Target, a Deinococcus 5-formyltetrahydrofolate cyclo-ligase: MHSMPSLGSAKHDWRKWARSTRKATPDVSEDVIQHLAQWIYDQDIQHVLTYKAFGTEISLERLPKLLPEVSFYVPKAETEPEPHMTIHRWETATQRHPLGMLQPPPGTPEEDPLVLQLVLIPGLAFDQQGYRLGYGMGHYDRFLLSLARDCRLVGVTSDALLVSKLPHEEHDVPVQWIVTEYGLTGTNSGF

Starting binder, a 64-residue minibinder: MARVSVTLSPEGEKILREFQKNYEEFEGKKISLSEALVQYIKPSKELGLFVDEDEILEELVEER

Modelled complex:
Amino acid sequence: MHSMPSLGSAKHDWRKWARSTRKATPDVSEDVIQHLAQWIYDQDIQHVLTYKAFGTEISLERLPKLLPEVSFYVPKAETEPEPHMTIHRWETATQRHPLGMLQPPPGTPEEDPLVLQLVLIPGLAFDQQGYRLGYGMGHYDRFLLSLARDCRLVGVTSDALLVSKLPHEEHDVPVQWIVTEYGLTGTNSGF
Amino acid sequence: MARVSVTLSPEGEKILREFQKNYEEFEGKKISLSEALVQYIKPSKELGLFVDEDEILEELVEER
């Protein structure tokens, strides 16, 4: 297991550490799902952007089954006319991408991001202020401009990959909440 | 160009063989494991899962 980098280390060193740590971390997906399902229910949230897990990401595949009254959506990366992200209803994710996750087929109707009340965001690691160590969700910042003002952002990670502080850029947008196997915690950046 | 041998970690081999299977289903053609590695790079970068090829290799290759 690699030692955690110092705060002054390059993001590459942080990503290397995070990937190694994630491989050594037990699968906590079911605990995370239970916490999310309860919180979404308690908050009366009806429209949720989730994701299809890649590799060792926490899998939220079972979450929609626990909340049949909630509308779930998935993102799709698009390249035309320029790189951007679209969202689609969860049930349209029927085509297997070569990387293994299911995605909406070409031509699937887009949904309006303004309906979203909650966005569940994977990352390699998060810090206590809500900053994400990403591995290039390159359309994220443009997509965030499309969200309703009161849409909540939740970072999804394991406790082992929730650190005290990560390097971040001046313009990075932190999440307001973080969920781990131990539950949800508000960040100071959520206000 | 010099030939370079790499040893896939057990997890790296699993990842690449799963990609190979999915790629063959998606494209409708068979490829070698070597070709699967080449084909893995583009979609991994397009989806923003890795910054560059060095990070992809770190994920797949056994540390020395």

The target's site includes a largely nonpolar stretch, His97 to Met101, along with Phe54, Tyr135 and a basic helix carrying His12, Arg15, Arg19 and Lys23. The binder's first two helices lie against the nonpolar stretch, the following loop reaches Phe54, and its acidic third helix faces the basic one. All structures here are computer models, and every outcome is a prediction drawn from them, not a measurement.

The first design, p.Leu49Ile, ranks level with the parent sequence, which is kept. Like leucine, isoleucine in this binder loop packs on target Phe54 while its backbone hydrogen-bonds to target Arg19, so moving the branch point adds nothing apparent.

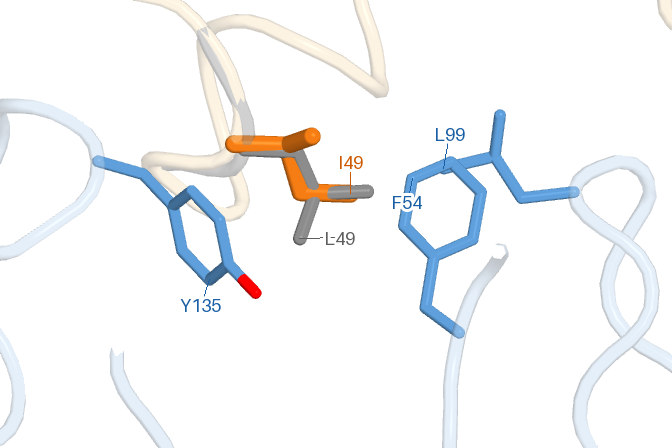
The p.Leu49Ile change near target Phe54, Leu99 and Tyr135, with the old side chain gray, the new one orange and target residues blue. Dashes in these pictures mark polar contacts in a single prediction; a bond that most other predictions lack is treated as absent in the text.

Combining p.Phe26Val, p.Leu47Thr and p.Gly48Lys gives a design that ranks far lower. No reliable bound arrangement emerges, so only the old contacts offer clues. Binder Phe26 covers target Gln95 and Pro98, binder Leu47 covers target His97, Leu99 and Met101, and binder Gly48 makes a backbone hydrogen bond with target Gly136. Smaller side chains and the loss of a flexible glycine could each do harm.

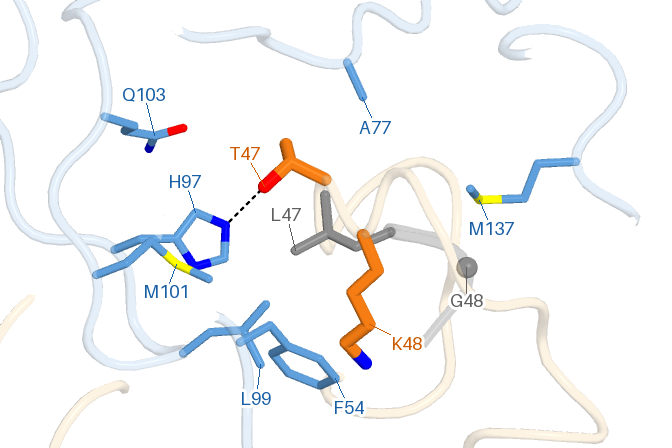
The p.Leu47Thr and p.Gly48Lys changes near target Phe54, His97, Leu99, Met101 and Met137.

With p.Leu49Tyr alone, the design ranks far higher. Tyrosine keeps leucine's contacts with target Arg19 and Phe54 and extends to target Leu99, Met101 and Tyr135. The ring probably fills a nonpolar space that neither leucine nor isoleucine spans. This design becomes the parent sequence.

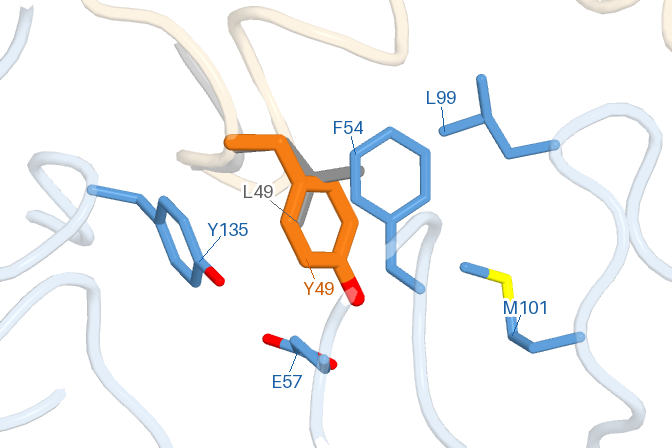
The p.Leu49Tyr change among target Phe54, Glu57, Leu99, Met101 and Tyr135.

A design carrying p.Pro43Leu, p.Leu47Ala and p.Glu55Gln ranks much lower. Binder Leu43 gains packing on target His97 and Pro98, but Ala47 gives up leucine's hold on His97. Neutral Gln55 merely rests on target Arg19, without glutamate's salt bridges to Arg15 and Arg19 or its hydrogen bond to His12. Lost charge pairing is one plausible cause among several.

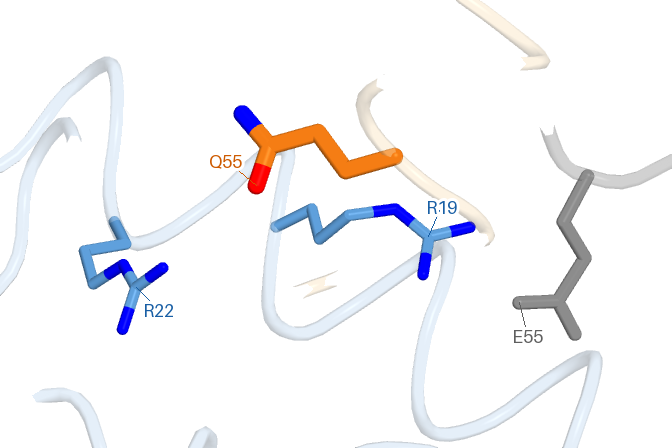
The p.Glu55Gln change beside target Arg19 and Arg22, with the old binder superimposed on the new pose.

The change p.Glu59Asp leaves the ranking essentially unmoved and is not kept. The shorter acid in the binder's third helix still forms a salt bridge with target Lys23 and adds a backbone hydrogen bond to it, suggesting that either length serves here.

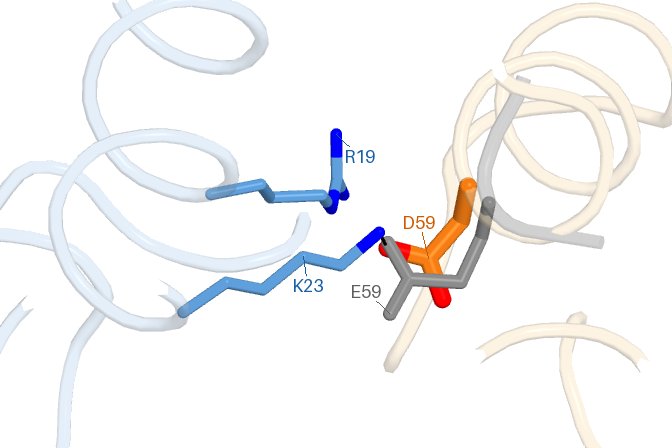
The p.Glu59Asp change beside target Arg19 and Lys23.

Together, p.Phe26Tyr, p.Ser44Ala and p.Val61Ala rank about the same as the parent sequence, which stays. Binder Tyr26 covers target Gln95 and Pro98 as phenylalanine does. Binder position 44 only grazes target Leu99 either way, and position 61 has no lasting contact.

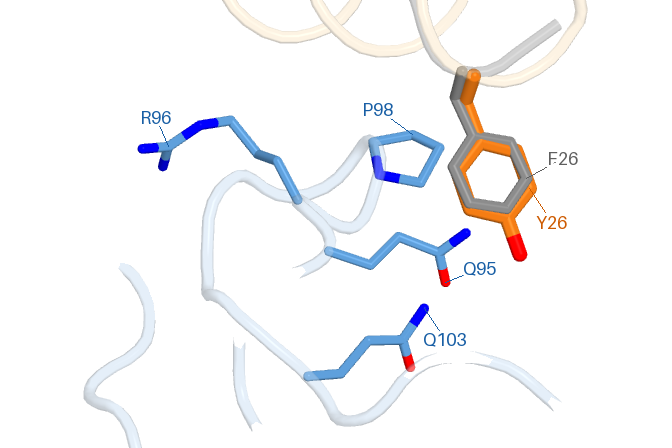
The p.Phe26Tyr change near target Gln95, Arg96, Pro98 and Gln103.

Grouping p.Phe26Tyr with p.Lys30Arg and p.Phe50Tyr makes no real difference to the rank, and none is adopted. Both tyrosines reproduce the phenylalanine contacts, position 26 with target Gln95 and Pro98 and position 50 with target Arg19 and Phe54. Binder position 30 remains outside the interface.

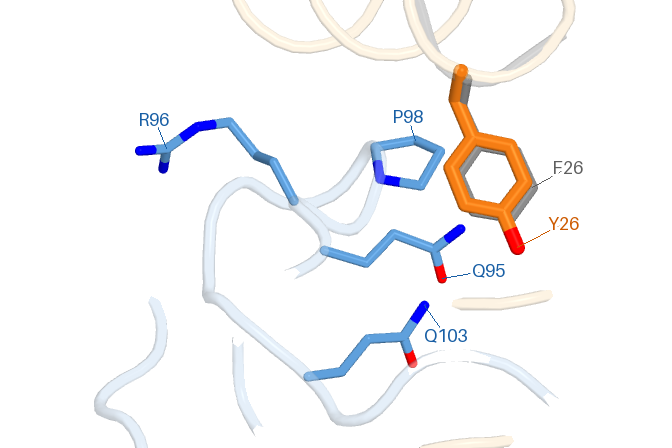
The p.Phe26Tyr change with target Gln95, Arg96, Pro98 and Gln103.

The design with p.Phe26Tyr, p.Pro43Ala and p.Ser44Ala ranks higher. Binder Tyr26 now also reaches target His97. In the second helix, Ala43 sits against target Leu99, which proline only brushes, Ala44 still grazes it, and Leu47 gains contact with it. Replacing proline may let the helix settle closer, since the other two changes appeared earlier without benefit, but p.Pro43Ala is never tested alone. All three pass into the new parent sequence.

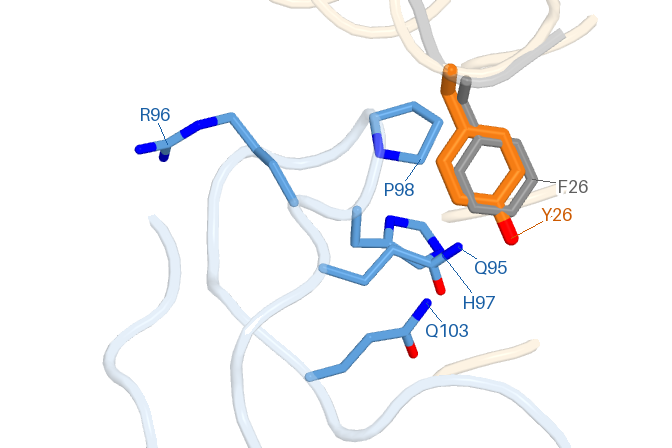
The p.Phe26Tyr change near target Gln95, Arg96, His97 and Pro98.

Introducing p.Lys45Arg, p.Phe50Ile and p.Glu59Asp produces a design that ranks lower. Binder position 45 scarcely meets target Met137 before or after. Ile50 loses the ring's packing on target Arg19 and Phe54, and Asp59 pairs with target Arg19 instead of Lys23. The missing ring is a likely cause, given that p.Glu59Asp alone was neutral in an earlier parent sequence.

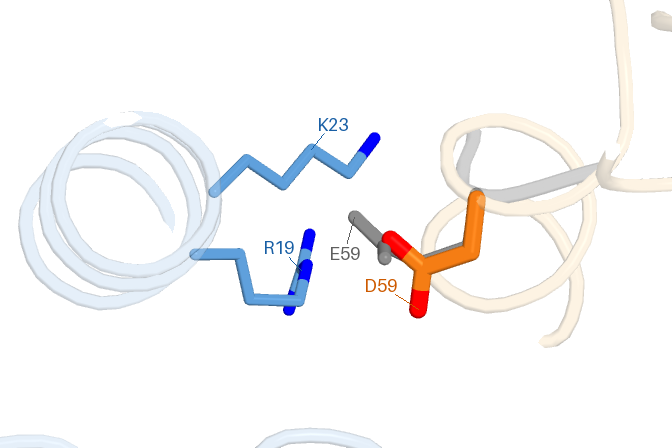
The p.Glu59Asp change with target Arg19 and Lys23.

On its own, p.Phe50Tyr ranks far lower. The binder shifts, and the ring leaves target Arg19 and Phe54 for Pro75, Lys76, Ala77, Met85 and Tyr140. Binder Tyr49 loses target Arg19, Phe54 and Leu99. The same change was tolerated earlier among different companions, so its effect seems to depend on context, and the contacts do not reveal why.

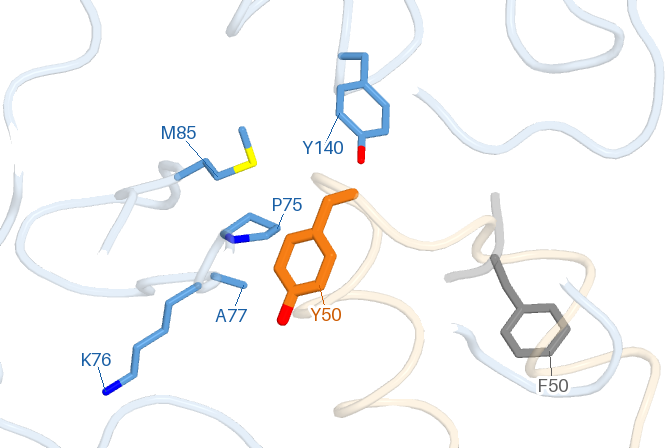
The p.Phe50Tyr change with target Pro75, Lys76, Ala77, Met85 and Tyr140, the old binder superimposed on the new pose.

The set p.Glu11Asn, p.Asn22Val and p.Glu59Tyr ranks far below the parent sequence. Binder Asn11 makes only a glancing contact with target Lys23. Val22 still touches target Pro98 but cannot make asparagine's hydrogen bond to its backbone, and it loses Arg96. Tyr59 lies against target Lys23 with no salt bridge. Either polar loss could matter.

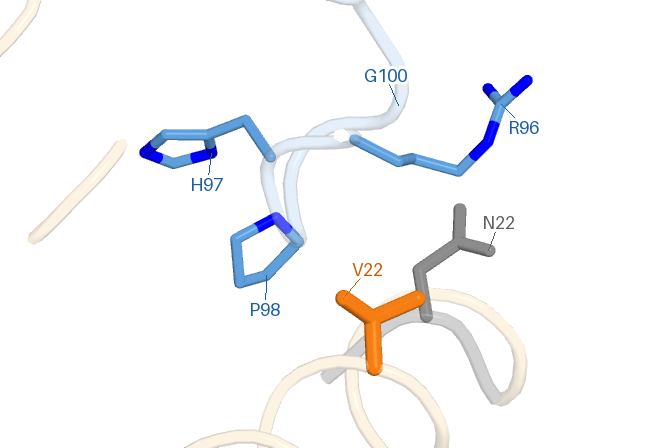
The p.Asn22Val change near target Arg96, His97, Pro98 and Gly100.

With p.Tyr23Arg, p.Leu47Gln and p.Phe50Ser, the design ranks much lower. Binder Arg23 keeps tyrosine's contact with target Pro98, and Gln47 keeps leucine's with target His97 and Leu99, adding Met101 and a hydrogen bond to His97. Ser50, however, leaves the interface, and binder Tyr49 loses its bond to target Arg19. The new polar contact probably cannot repay the lost nonpolar packing.

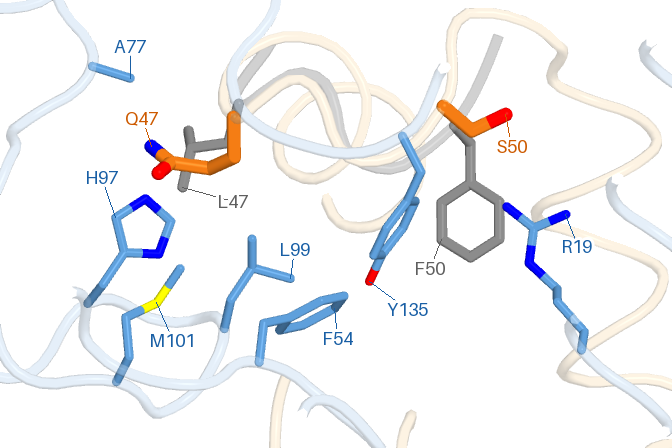
The p.Leu47Gln and p.Phe50Ser changes near target Arg19, Phe54, His97, Leu99 and Met101.

A design combining p.Ala43Val, p.Ala44Arg and p.Glu59Asp ranks far lower. Binder Val43 stays on target Leu99, and Asp59 trades target Lys23 for a salt bridge with Arg19. Arg44 reaches target Phe54 and Leu99, while binder Leu47 and Tyr49 both lose Leu99. A long side chain at 44 may crowd out these neighbors.

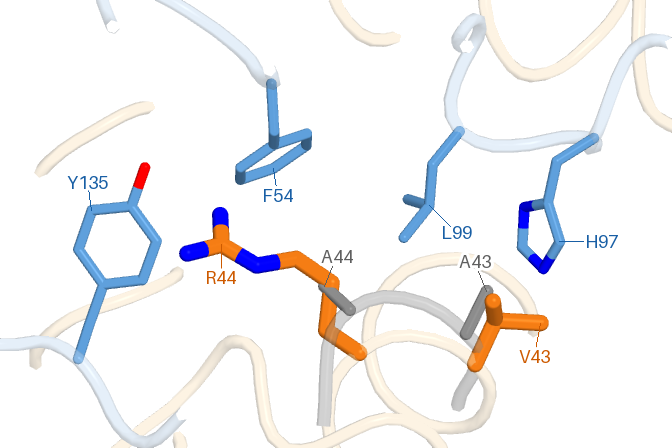
The p.Ala44Arg and p.Ala43Val changes near target Phe54, His97, Leu99 and Tyr135.

The changes p.Tyr40Val, p.Glu46His and p.Glu55Lys together rank far lower, and the binder finds no dependable placement. In the parent sequence, binder Tyr40 covers target Leu99, Glu46 skims target His139, and Glu55 pairs with target Arg15 and Arg19. Lysine would be expected to repel those arginines, though losing the ring at 40 may also contribute.

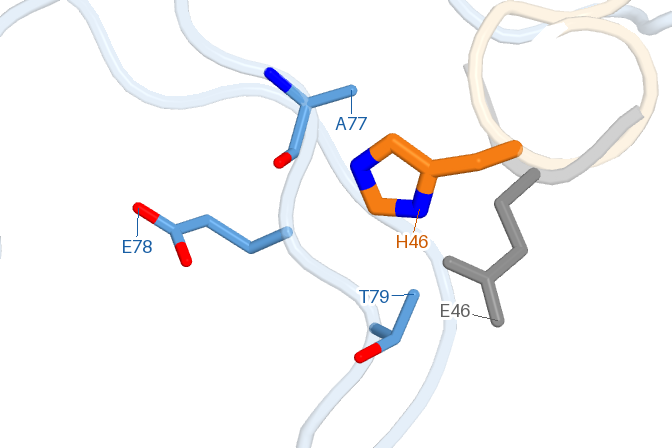
The p.Glu46His change near target Ala77, Glu78 and Thr79, with the variant superimposed on the earlier design's pose.

Applying p.Gln39Glu, p.Ala44Ile and p.Glu59Asp yields a design that ranks much lower. Binder position 39 stays clear of the target, and Asp59 again pairs with target Arg19 instead of Lys23. Ile44 presses on target Phe54 and Leu99, the binder moves, and its Tyr49 loses target Phe54 and Arg19. This suggests that even nonpolar bulk fits poorly at 44.

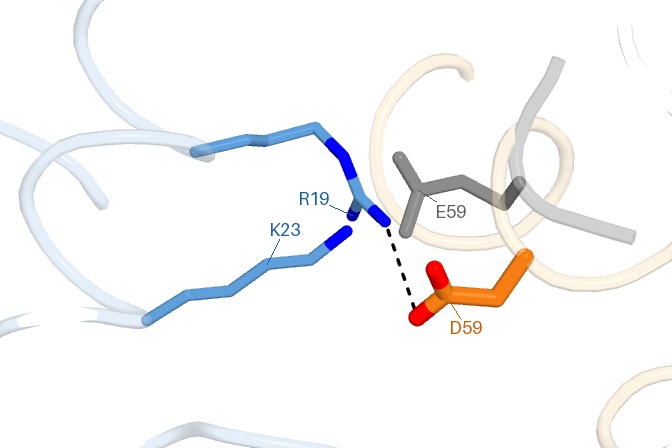
The p.Glu59Asp change near target Arg19 and Lys23.

The design bearing p.Phe19Leu, p.Ala44Phe and p.Leu47Glu also ranks far lower. Binder Leu19 keeps target Pro98 but not Leu99, and Glu47 hydrogen-bonds to target His97 while leaving Leu99. Phe44 lands on target Phe54 and Tyr135, and binder Tyr49 loses target Arg19, Leu99 and Met101. New backbone hydrogen bonds from the binder's loop apparently do not compensate for uncovering Leu99.

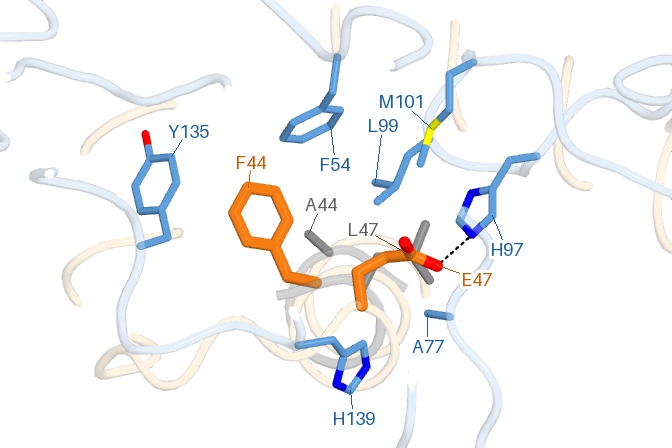
The p.Leu47Glu and p.Ala44Phe changes near target Phe54, His97, Leu99, Met101 and Tyr135.

With p.Tyr23Phe, p.Val51Phe and p.Glu55Arg, the design ranks far below the parent sequence. Binder Phe23 stays on target Pro98, but the binder as a whole shifts. Phe51 abandons valine's contacts with target Arg15 and Tyr135 for Phe54, Glu57 and Met101, while binder Tyr49 loses Phe54. Arg55 forfeits glutamate's salt bridges and lies near the like charge of target Arg22. Repulsion and crowding may both contribute.

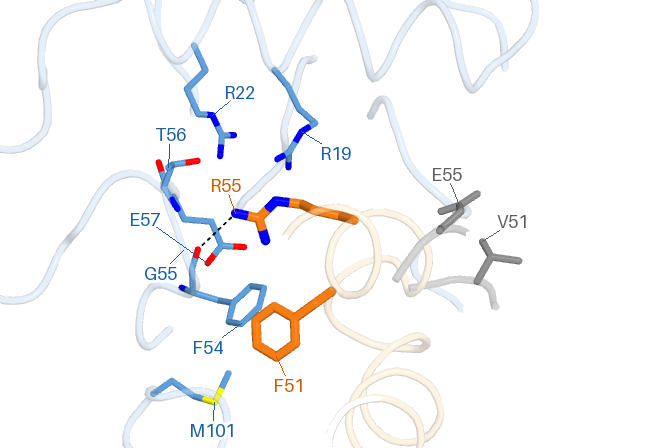
The p.Glu55Arg and p.Val51Phe changes near target Arg19, Arg22, Phe54, Glu57 and Met101, with the old binder superimposed on the new pose.

The best design carries p.Phe26Tyr, p.Pro43Ala, p.Ser44Ala and p.Leu49Tyr. It ranks far higher than the starting binder, and its interface is predicted with confidence.

Final sequence: MARVSVTLSPEGEKILREFQKNYEEYEGKKISLSEALVQYIKAAKELGYFVDEDEILEELVEER

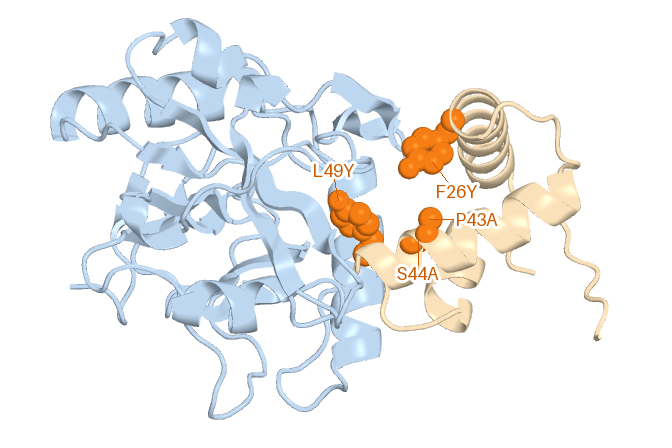
The final complex, with the target pale blue, the binder pale orange and side chains that differ from the start as orange spheres.

The predictions favor a binder that covers the target's nonpolar patch and complements its basic helix. The clearest preference is tyrosine at binder position 49, spanning target Phe54, Leu99, Met101 and Tyr135, with its backbone bonded to Arg19. Beside it, the favored loop has Phe50 on target Arg19 and Phe54, and Val51 on target Arg15. Binder rings at 19, 23, 26 and 40, with Leu47, enclose target His97 to Leu99, while binder Asn22 bonds to the Pro98 backbone. Alanine suits binder positions 43 and 44. Binder Glu55, Glu58 and an acid at 59 meet target His12, Arg15, Arg19 and Lys23.

The predictions disfavor bulk at binder position 44, small or polar residues at 47, and loss or reversal of the charge at 55, although all of these are seen only in combined changes. Replacing binder Phe50 is risky, even with tyrosine. New contacts elsewhere do not make up for displacing binder Tyr49 in any of these models.